# Substitutions in a minibinder against a flagellar protein

The target was a flagellar protein from unclassified Elusimicrobiota.

Target sequence (possibly a single domain): MIILHRLNGQAVTINAELIESVESMPDTKVVLISNNQYLVKESPTEIVEKVVEYKRKITGNPPVPPL

Starting binder sequence: MDSEPIKIYLPPLRLLRKLIDSGGDPEELRRIIDSFKKKAEKVVKKLKKELKKKKKKKKKKKEAISTINIYRKIAEVLEDEYNNYVAYRRRRRS

The two are predicted to dock like this:
């Protein structure tokens, strides 16, 4: 999970694994694999950095089966 | 005006996680990772060409370099995940 901010400043929590693409137009549009879209303040590179950090955290530990 | 929007594609992280969690075929993971890397290479190649153009603004060049680096970081994460999975399966004596 990562936290982004909508254009009005409202925080939104997004599952990093569901993000399909991020695009600057001129506001950042986050498109999920579900076709949901969010307009956020963060830049595309900032968002992807957060996703990479999230993924490195979970990859650093061996997979634990979810119960 | 083909230099304004920045679009970054992310790999199908949920699909990869499901395959790993279910003990899926490492070759299927490899195919998915390589498919993403090919798409990323096309974007990186285009960005490198744009960096050679003298007319590009300094800020646009910095964004292109950042995007190239981001795709390299993503590829590294995917390769690490693949290698960890293969190593995990070997430890389980599969």
């Amino acid at each position: 999970m990562i936290i982004l901010h909508r254009l009005n400043g409202q925080a939104v929590t997004i599952n990093a694994e569901l993000i399909e693409s991020v695009e600057s137009m001129p506001d950042t549009k986050v498109v999920l694999i579900s076709n949901n879209q969010y307009l956020v303040k963060e830049s595309p590179t900032e968002i992807v950095e957060k996703v990479v950090e999230y993924k490195r955290k979970i990859t650093g530990n061996p997979p634990v089966p979810p119960l | 005006m083909d230099s304004e929007p920045i679009k970054i594609y992310l790999p199908p992280l949920r699909l990869l996680r499901k395959l790993i969690d279910s003990g899926g075929d490492p070759e299927e993971l490899r195919r998915i990772i390589d498919s993403f890397k090919k798409k990323a290479e096309k974007v990186v190649k285009k960005l490198k060409k744009e960096l050679k153009k003298k007319k590009k603004k300094k800020k646009k060049k910095k964004e292109a370099i950042s995007t190239i680096n981001i795709y390299r970081k993503i590829a590294e994460v995917l390769e690490d995940e693949y290698n960890n999975y293969v190593a995990y399966r070997r430890r389980r004596r599969s």

All structures and binding outcomes were predicted computationally, and none was measured.

## 1. I70A

I70A ranked better than the starting design and became the baseline. In binder helix 3, I70 had contacted target T45, V48 and E49. Alanine retained only V48, while binder S66 came against target T45. The smaller side chain may have let the two helices sit together more comfortably.

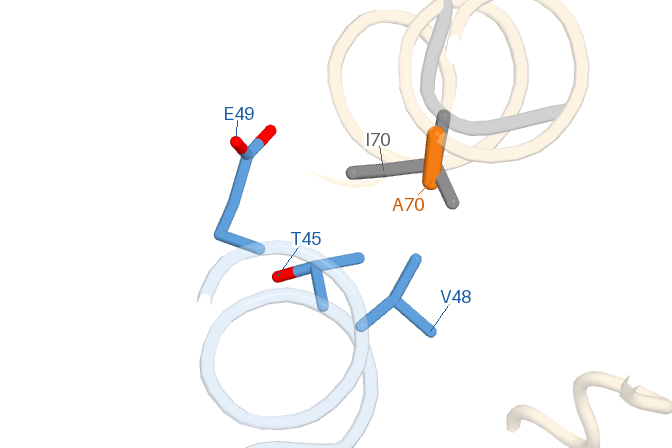
I70A beside target T45, V48 and E49, with the old side chain gray, the new one orange and target residues blue. Each close-up shows one of several predicted models, with close polar atoms joined by dashes; a bond that most other predictions lack is treated as absent in the text.

## 2. I8V, E63M and V77Y

The I8V/E63M/V77Y mutant was far inferior by the score and was discarded. On the binder strand, V8 kept the backbone hydrogen bond to target V22 but lost isoleucine's contacts with P44, T45 and V48. In helix 3, M63 reached target S24, and Y77 met the same target residues as valine: V52, K55 and R56. Poorer strand packing plausibly contributed, but no substitution was isolated.

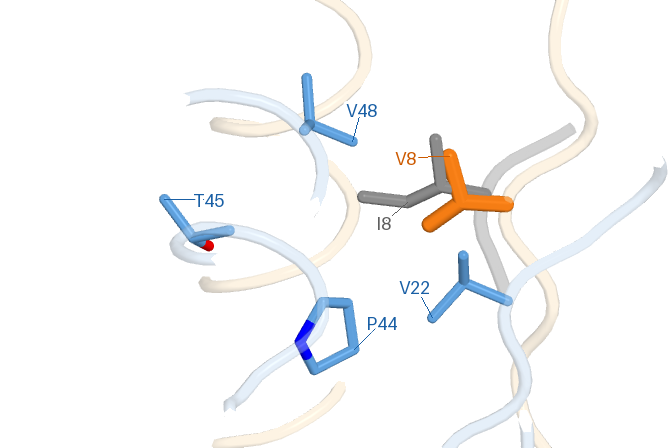
I8V with target V22, P44, T45 and V48.

## 3. I6N and E63M

Together, I6N and E63M were expected to enhance affinity, and both entered the baseline. Binder loop residue 6 kept its backbone hydrogen bond with target S24 but ceased touching P44. Neither glutamate nor methionine at binder position 63 engaged the target steadily. The contacts did not explain the gain.

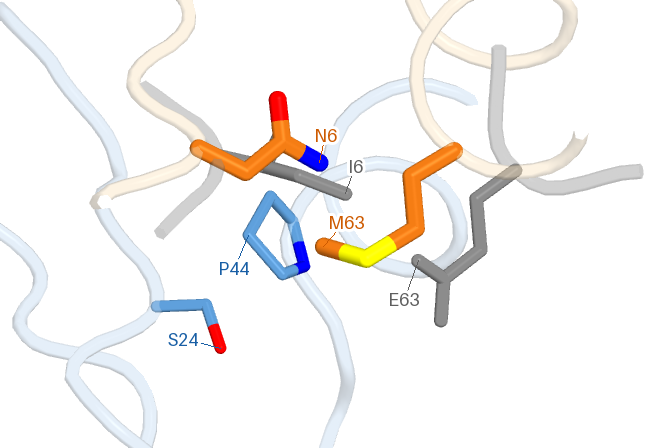
I6N and E63M with target S24 and P44.

## 4. K73L and D80E

The mutant carrying K73L and D80E was superior by the score and was carried forward. In helix 3, L73 gave up lysine's salt bridge to target E49, still lay against that residue, and added a nonpolar contact with V52. Binder D80 had only grazed target T59, whereas the longer glutamate formed a salt bridge with R56. Either change could have helped.

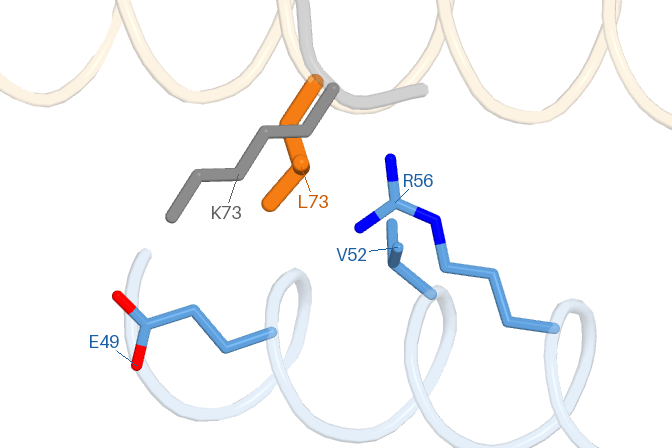
K73L near target E49, V52 and R56.

## 5. L13F, I33V and S94Q

With L13F, I33V and S94Q, the binder ranked better, and all three were retained. In helix 1, F13 contacted target E17 and K55, as leucine had. Binder positions 33, in helix 2, and 94, at the C terminus, had no lasting target contact before or after. Binder I8 and S66 gained contact with target T45. The aromatic ring may have fitted the interface more fully, although its effect was not separated from the others.

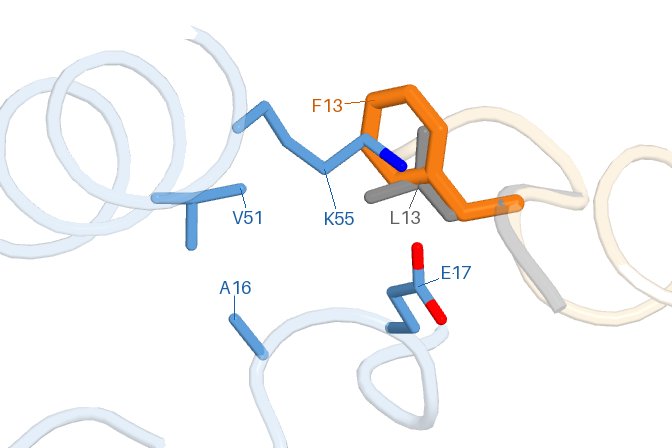
L13F with target A16, E17, V51 and K55.

## 6. K7R

K7R left the ranking essentially unchanged and was not adopted. On the binder strand, arginine preserved lysine's contact with target E23 and added a salt bridge to it. The cost of displacing water from both charges may have offset their attraction.

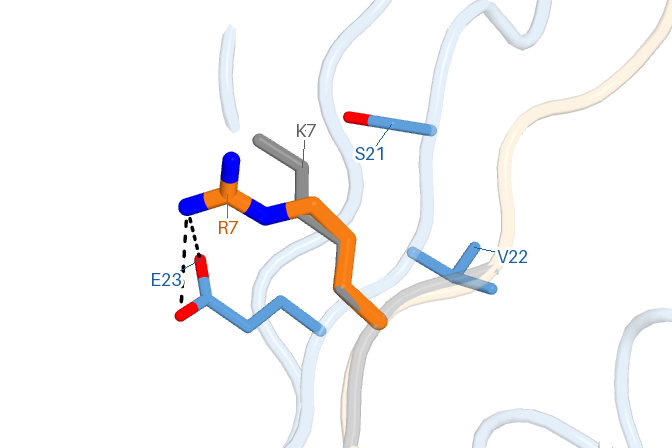
K7R alongside target S21, V22 and E23.

## 7. P11A

P11A was expected to reduce affinity greatly, so proline stayed. This binder loop residue had only brushed target I19, and alanine just grazed E20. Elsewhere, however, binder I8 lost target P44 and T45, and binder F13 lost target E17. Because proline restricts the backbone, it probably helped position the neighboring strand and helix 1.

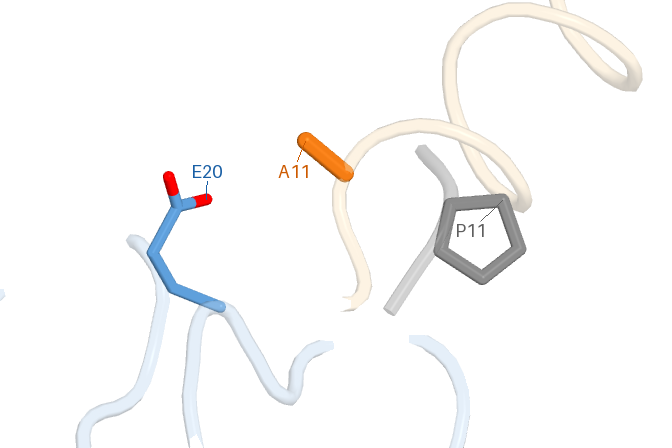
P11A near target E20.

## 8. E80D

The reversion E80D ranked about level with the baseline, which kept glutamate. The shorter aspartate lost both the packing and the salt bridge with target R56. That pairing therefore appeared dispensable, suggesting that K73L mattered more in mutant 4, although the background had since changed.

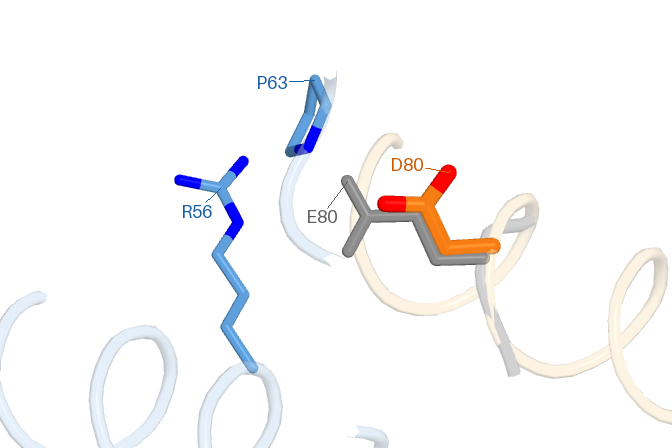
E80D with target R56 and P63.

## 9. K7R and V77Y

Combining K7R with V77Y gave a mutant that was inferior by the score and was set aside. Binder R7 again paired with target E23. Y77 kept valine's contacts with target V52, K55 and R56, but the salt bridge from binder E76 to R56 disappeared. As K7R alone had been neutral, tyrosine was the likely cause, perhaps because it was too bulky between the helices.

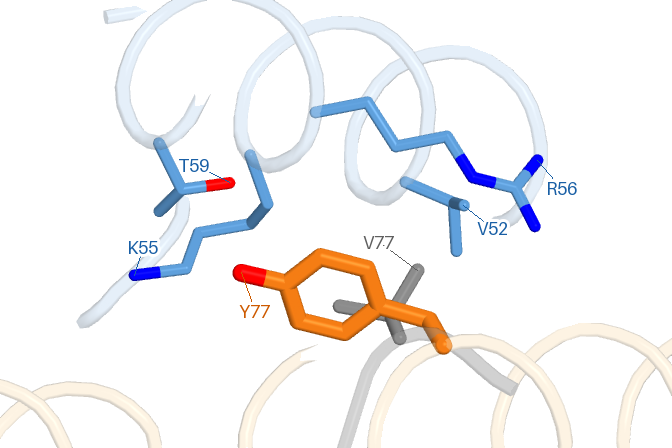
V77Y against target V52, K55, R56 and T59.

## 10. R17I

R17I ranked worse, leaving the baseline in place. In helix 1, binder R17 had formed a salt bridge with target E17 while lying near the similarly charged K55. Isoleucine still touched E17 but could not complement its charge. The attraction had apparently outweighed the nearby repulsion.

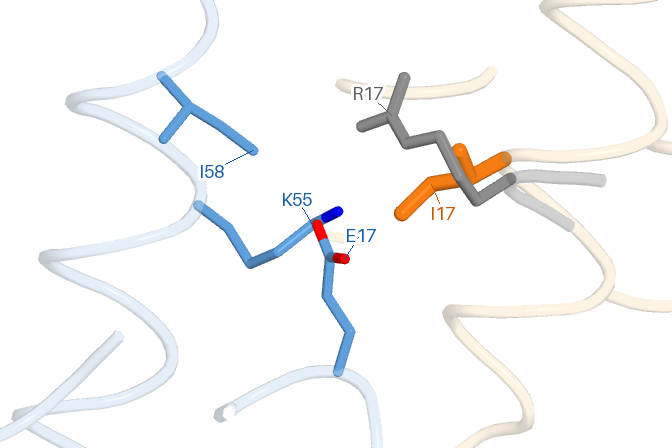
R17I with target E17, K55 and I58.

## 11. I8V, Y9S and K37I

The substitutions I8V, Y9S and K37I were jointly expected to reduce affinity and were dropped. Binder V8 kept its backbone bond and touched target V22 and V48, but no longer reached P44 or T45. Binder Y9 had rested against target S21, whereas serine only skimmed E20 and S21. Position 37, in binder helix 2, made no steady target contact in either form. Reduced packing along the strand was a plausible cause.

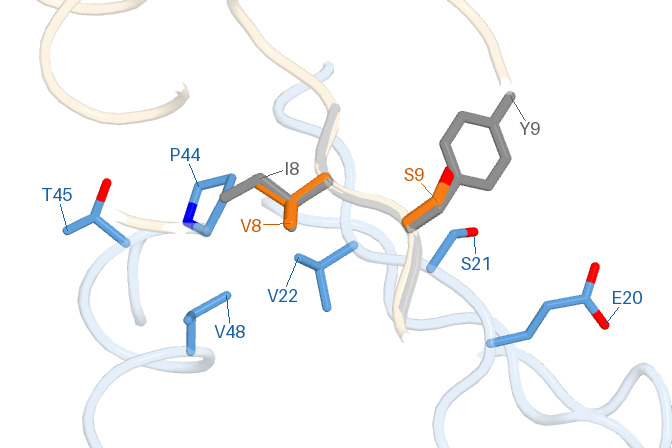
I8V and Y9S with target E20, S21, V22, P44, T45 and V48.

## 12. E4Q, N6D and P11I

The E4Q/N6D/P11I mutant ranked far worse and was not kept. Among these binder loop residues, position 4 remained without a stable partner, D6 kept the backbone pairing with target S24 but lost asparagine's additional hydrogen bond, and I11 met target E20. The binder shifted, separating I8 from target P44, T45 and V48. This fitted a structural role for proline, although the other substitutions may have contributed.

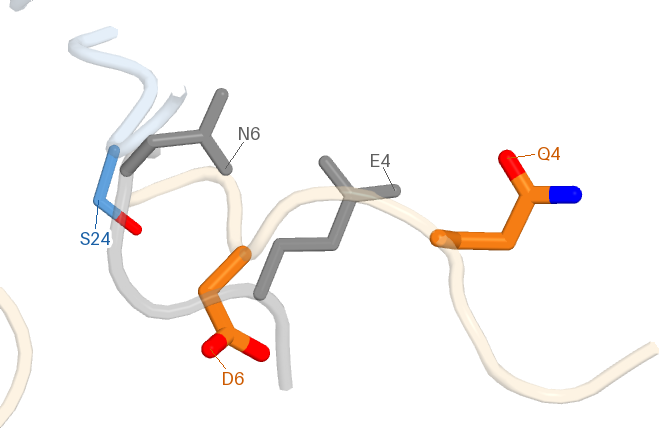
N6D and E4Q with target S24, the old binder being laid onto the new pose.

## 13. I74V and V77Y

I74V with V77Y was inferior by the score, and the baseline stood. In helix 3, I74 had lain against target V48, while the shorter valine made only marginal contact with V48 and V52. Y77 gained a hydrogen bond to target T59, but binder E76 and E81 lost their salt bridges to target R56 and K55, respectively. Either substitution may have disturbed the fit between the helices.

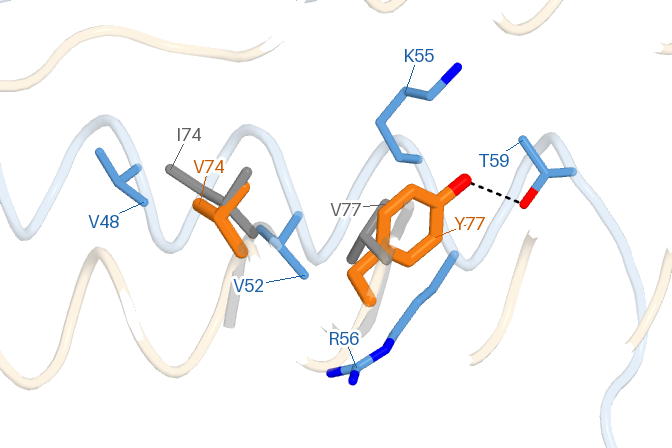
V77Y and I74V with target V48, V52, K55, R56 and T59.

## 14. A70I

Restoring isoleucine through A70I was expected to reduce affinity, so alanine remained. I70 touched target T45 as well as V48, but binder I8 and S66 both lost T45. In agreement with mutant 1, a larger residue here seemed to make contact at its neighbors' expense.

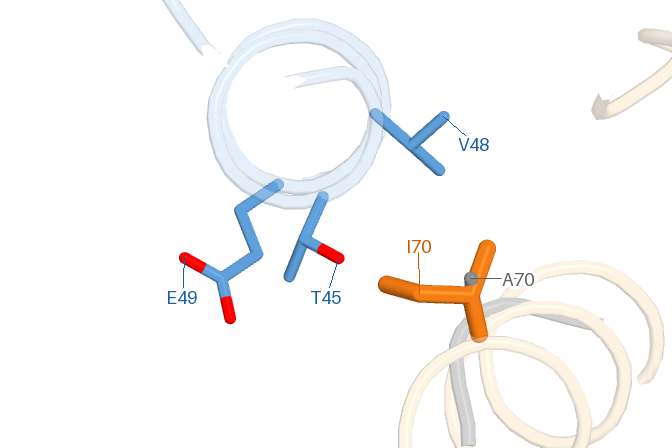
A70I beside target T45, V48 and E49.

## 15. Y9S and V77Y

The pair Y9S and V77Y ranked worse and was discarded. Binder S9 scarcely reached target E20 and S21, giving up the ring's packing against S21. Y77 retained valine's partners, but the bridge from binder E76 to target R56 was again absent. Tyrosine at position 77 was already suspect, so the cost of serine remained uncertain.

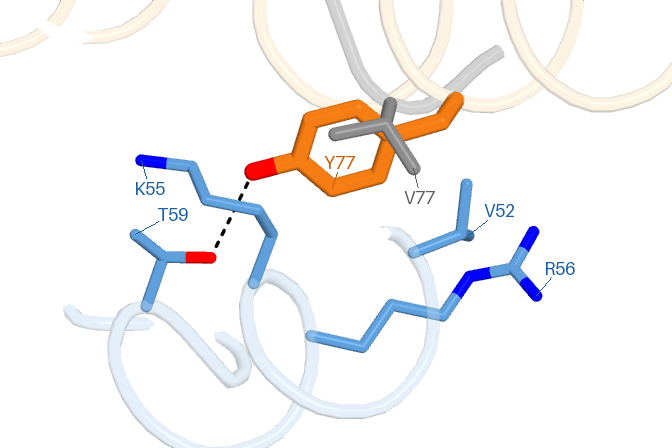
V77Y with target V52, K55, R56 and T59.

## 16. N6F and F13L

N6F combined with F13L was far inferior by the score, and neither was adopted. Binder F6 lay against target S24 and kept backbone bonding to it, while L13 retained target K55 but lost E17. The binder moved, and I8 came away from target P44, T45 and V48. That rearrangement may explain the decline, but could not be assigned to either substitution.

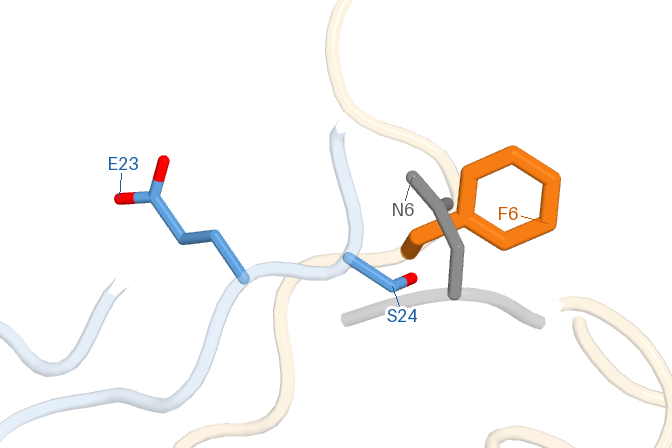
N6F near target E23 and S24.

## 17. Y9S and P11A

For Y9S with P11A, a large reduction in affinity was expected, and the baseline was retained. Binder S9 only brushed target E20 and S21, and A11 hardly met E20. The binding position shifted and I8 again lost target P44, T45 and V48, although binder R14 gained a salt bridge with target E20. P11A alone had also ranked far worse, so losing proline may have been sufficient.

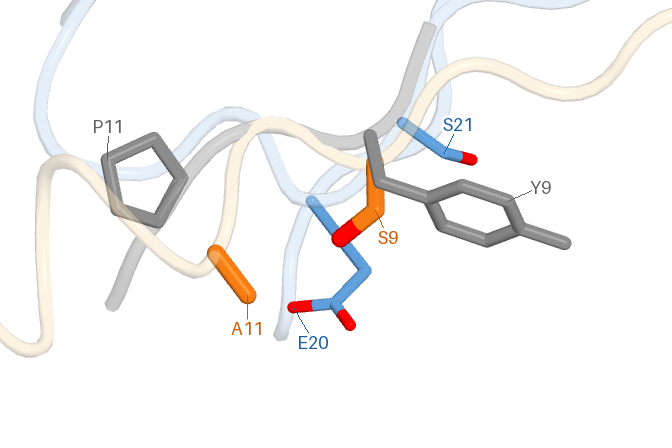
Y9S and P11A with target E20 and S21.

## Final design and predicted preferences

The best design was mutant 5, which ranked far better than the start. It carried I6N, L13F, I33V, E63M, I70A, K73L, D80E and S94Q.

Final binder sequence: MDSEPNKIYLPPFRLLRKLIDSGGDPEELRRIVDSFKKKAEKVVKKLKKELKKKKKKKKKKKMAISTINAYRLIAEVLEEEYNNYVAYRRRRRQ

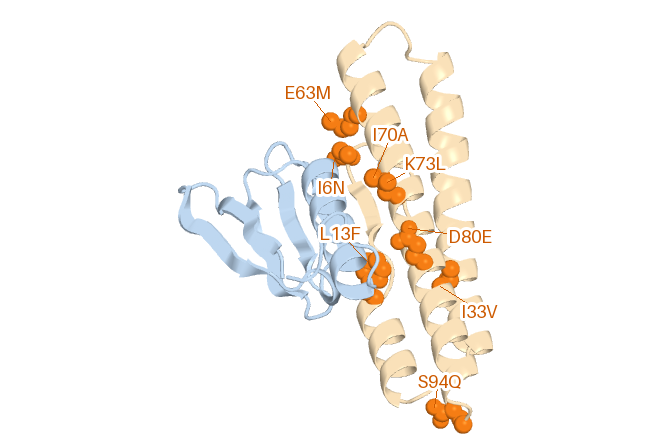
The final complex, with the target pale blue, the binder pale orange and side chains that differ from the start as orange spheres.

The predictions favored a binder that paired its backbone at N6, I8 and L10 with target S24, V22 and E20. Isoleucine at position 8 also covered target P44, T45 and V48, and every mutant that ranked far worse lost some or all of that packing. Proline was strongly preferred to alanine at binder position 11, despite having little direct contact.

In binder helix 3, the favored surface had a small residue at 70 and aliphatic residues at 73, 74 and 77, facing the target helix around V48 and V52. Acidic side chains paired with target K55 and R56, although the bridge from E80 appeared optional. In helix 1, the predictions favored a positive charge at 17 opposite target E17 and, less certainly, phenylalanine at 13.

The predictions argued against replacing binder P11, restoring isoleucine at 70, exchanging R17 for isoleucine, or placing tyrosine at 77. Shortening binder I8, Y9 or I74, or putting aspartate or phenylalanine at 6, was also disfavored, though only tested in combinations.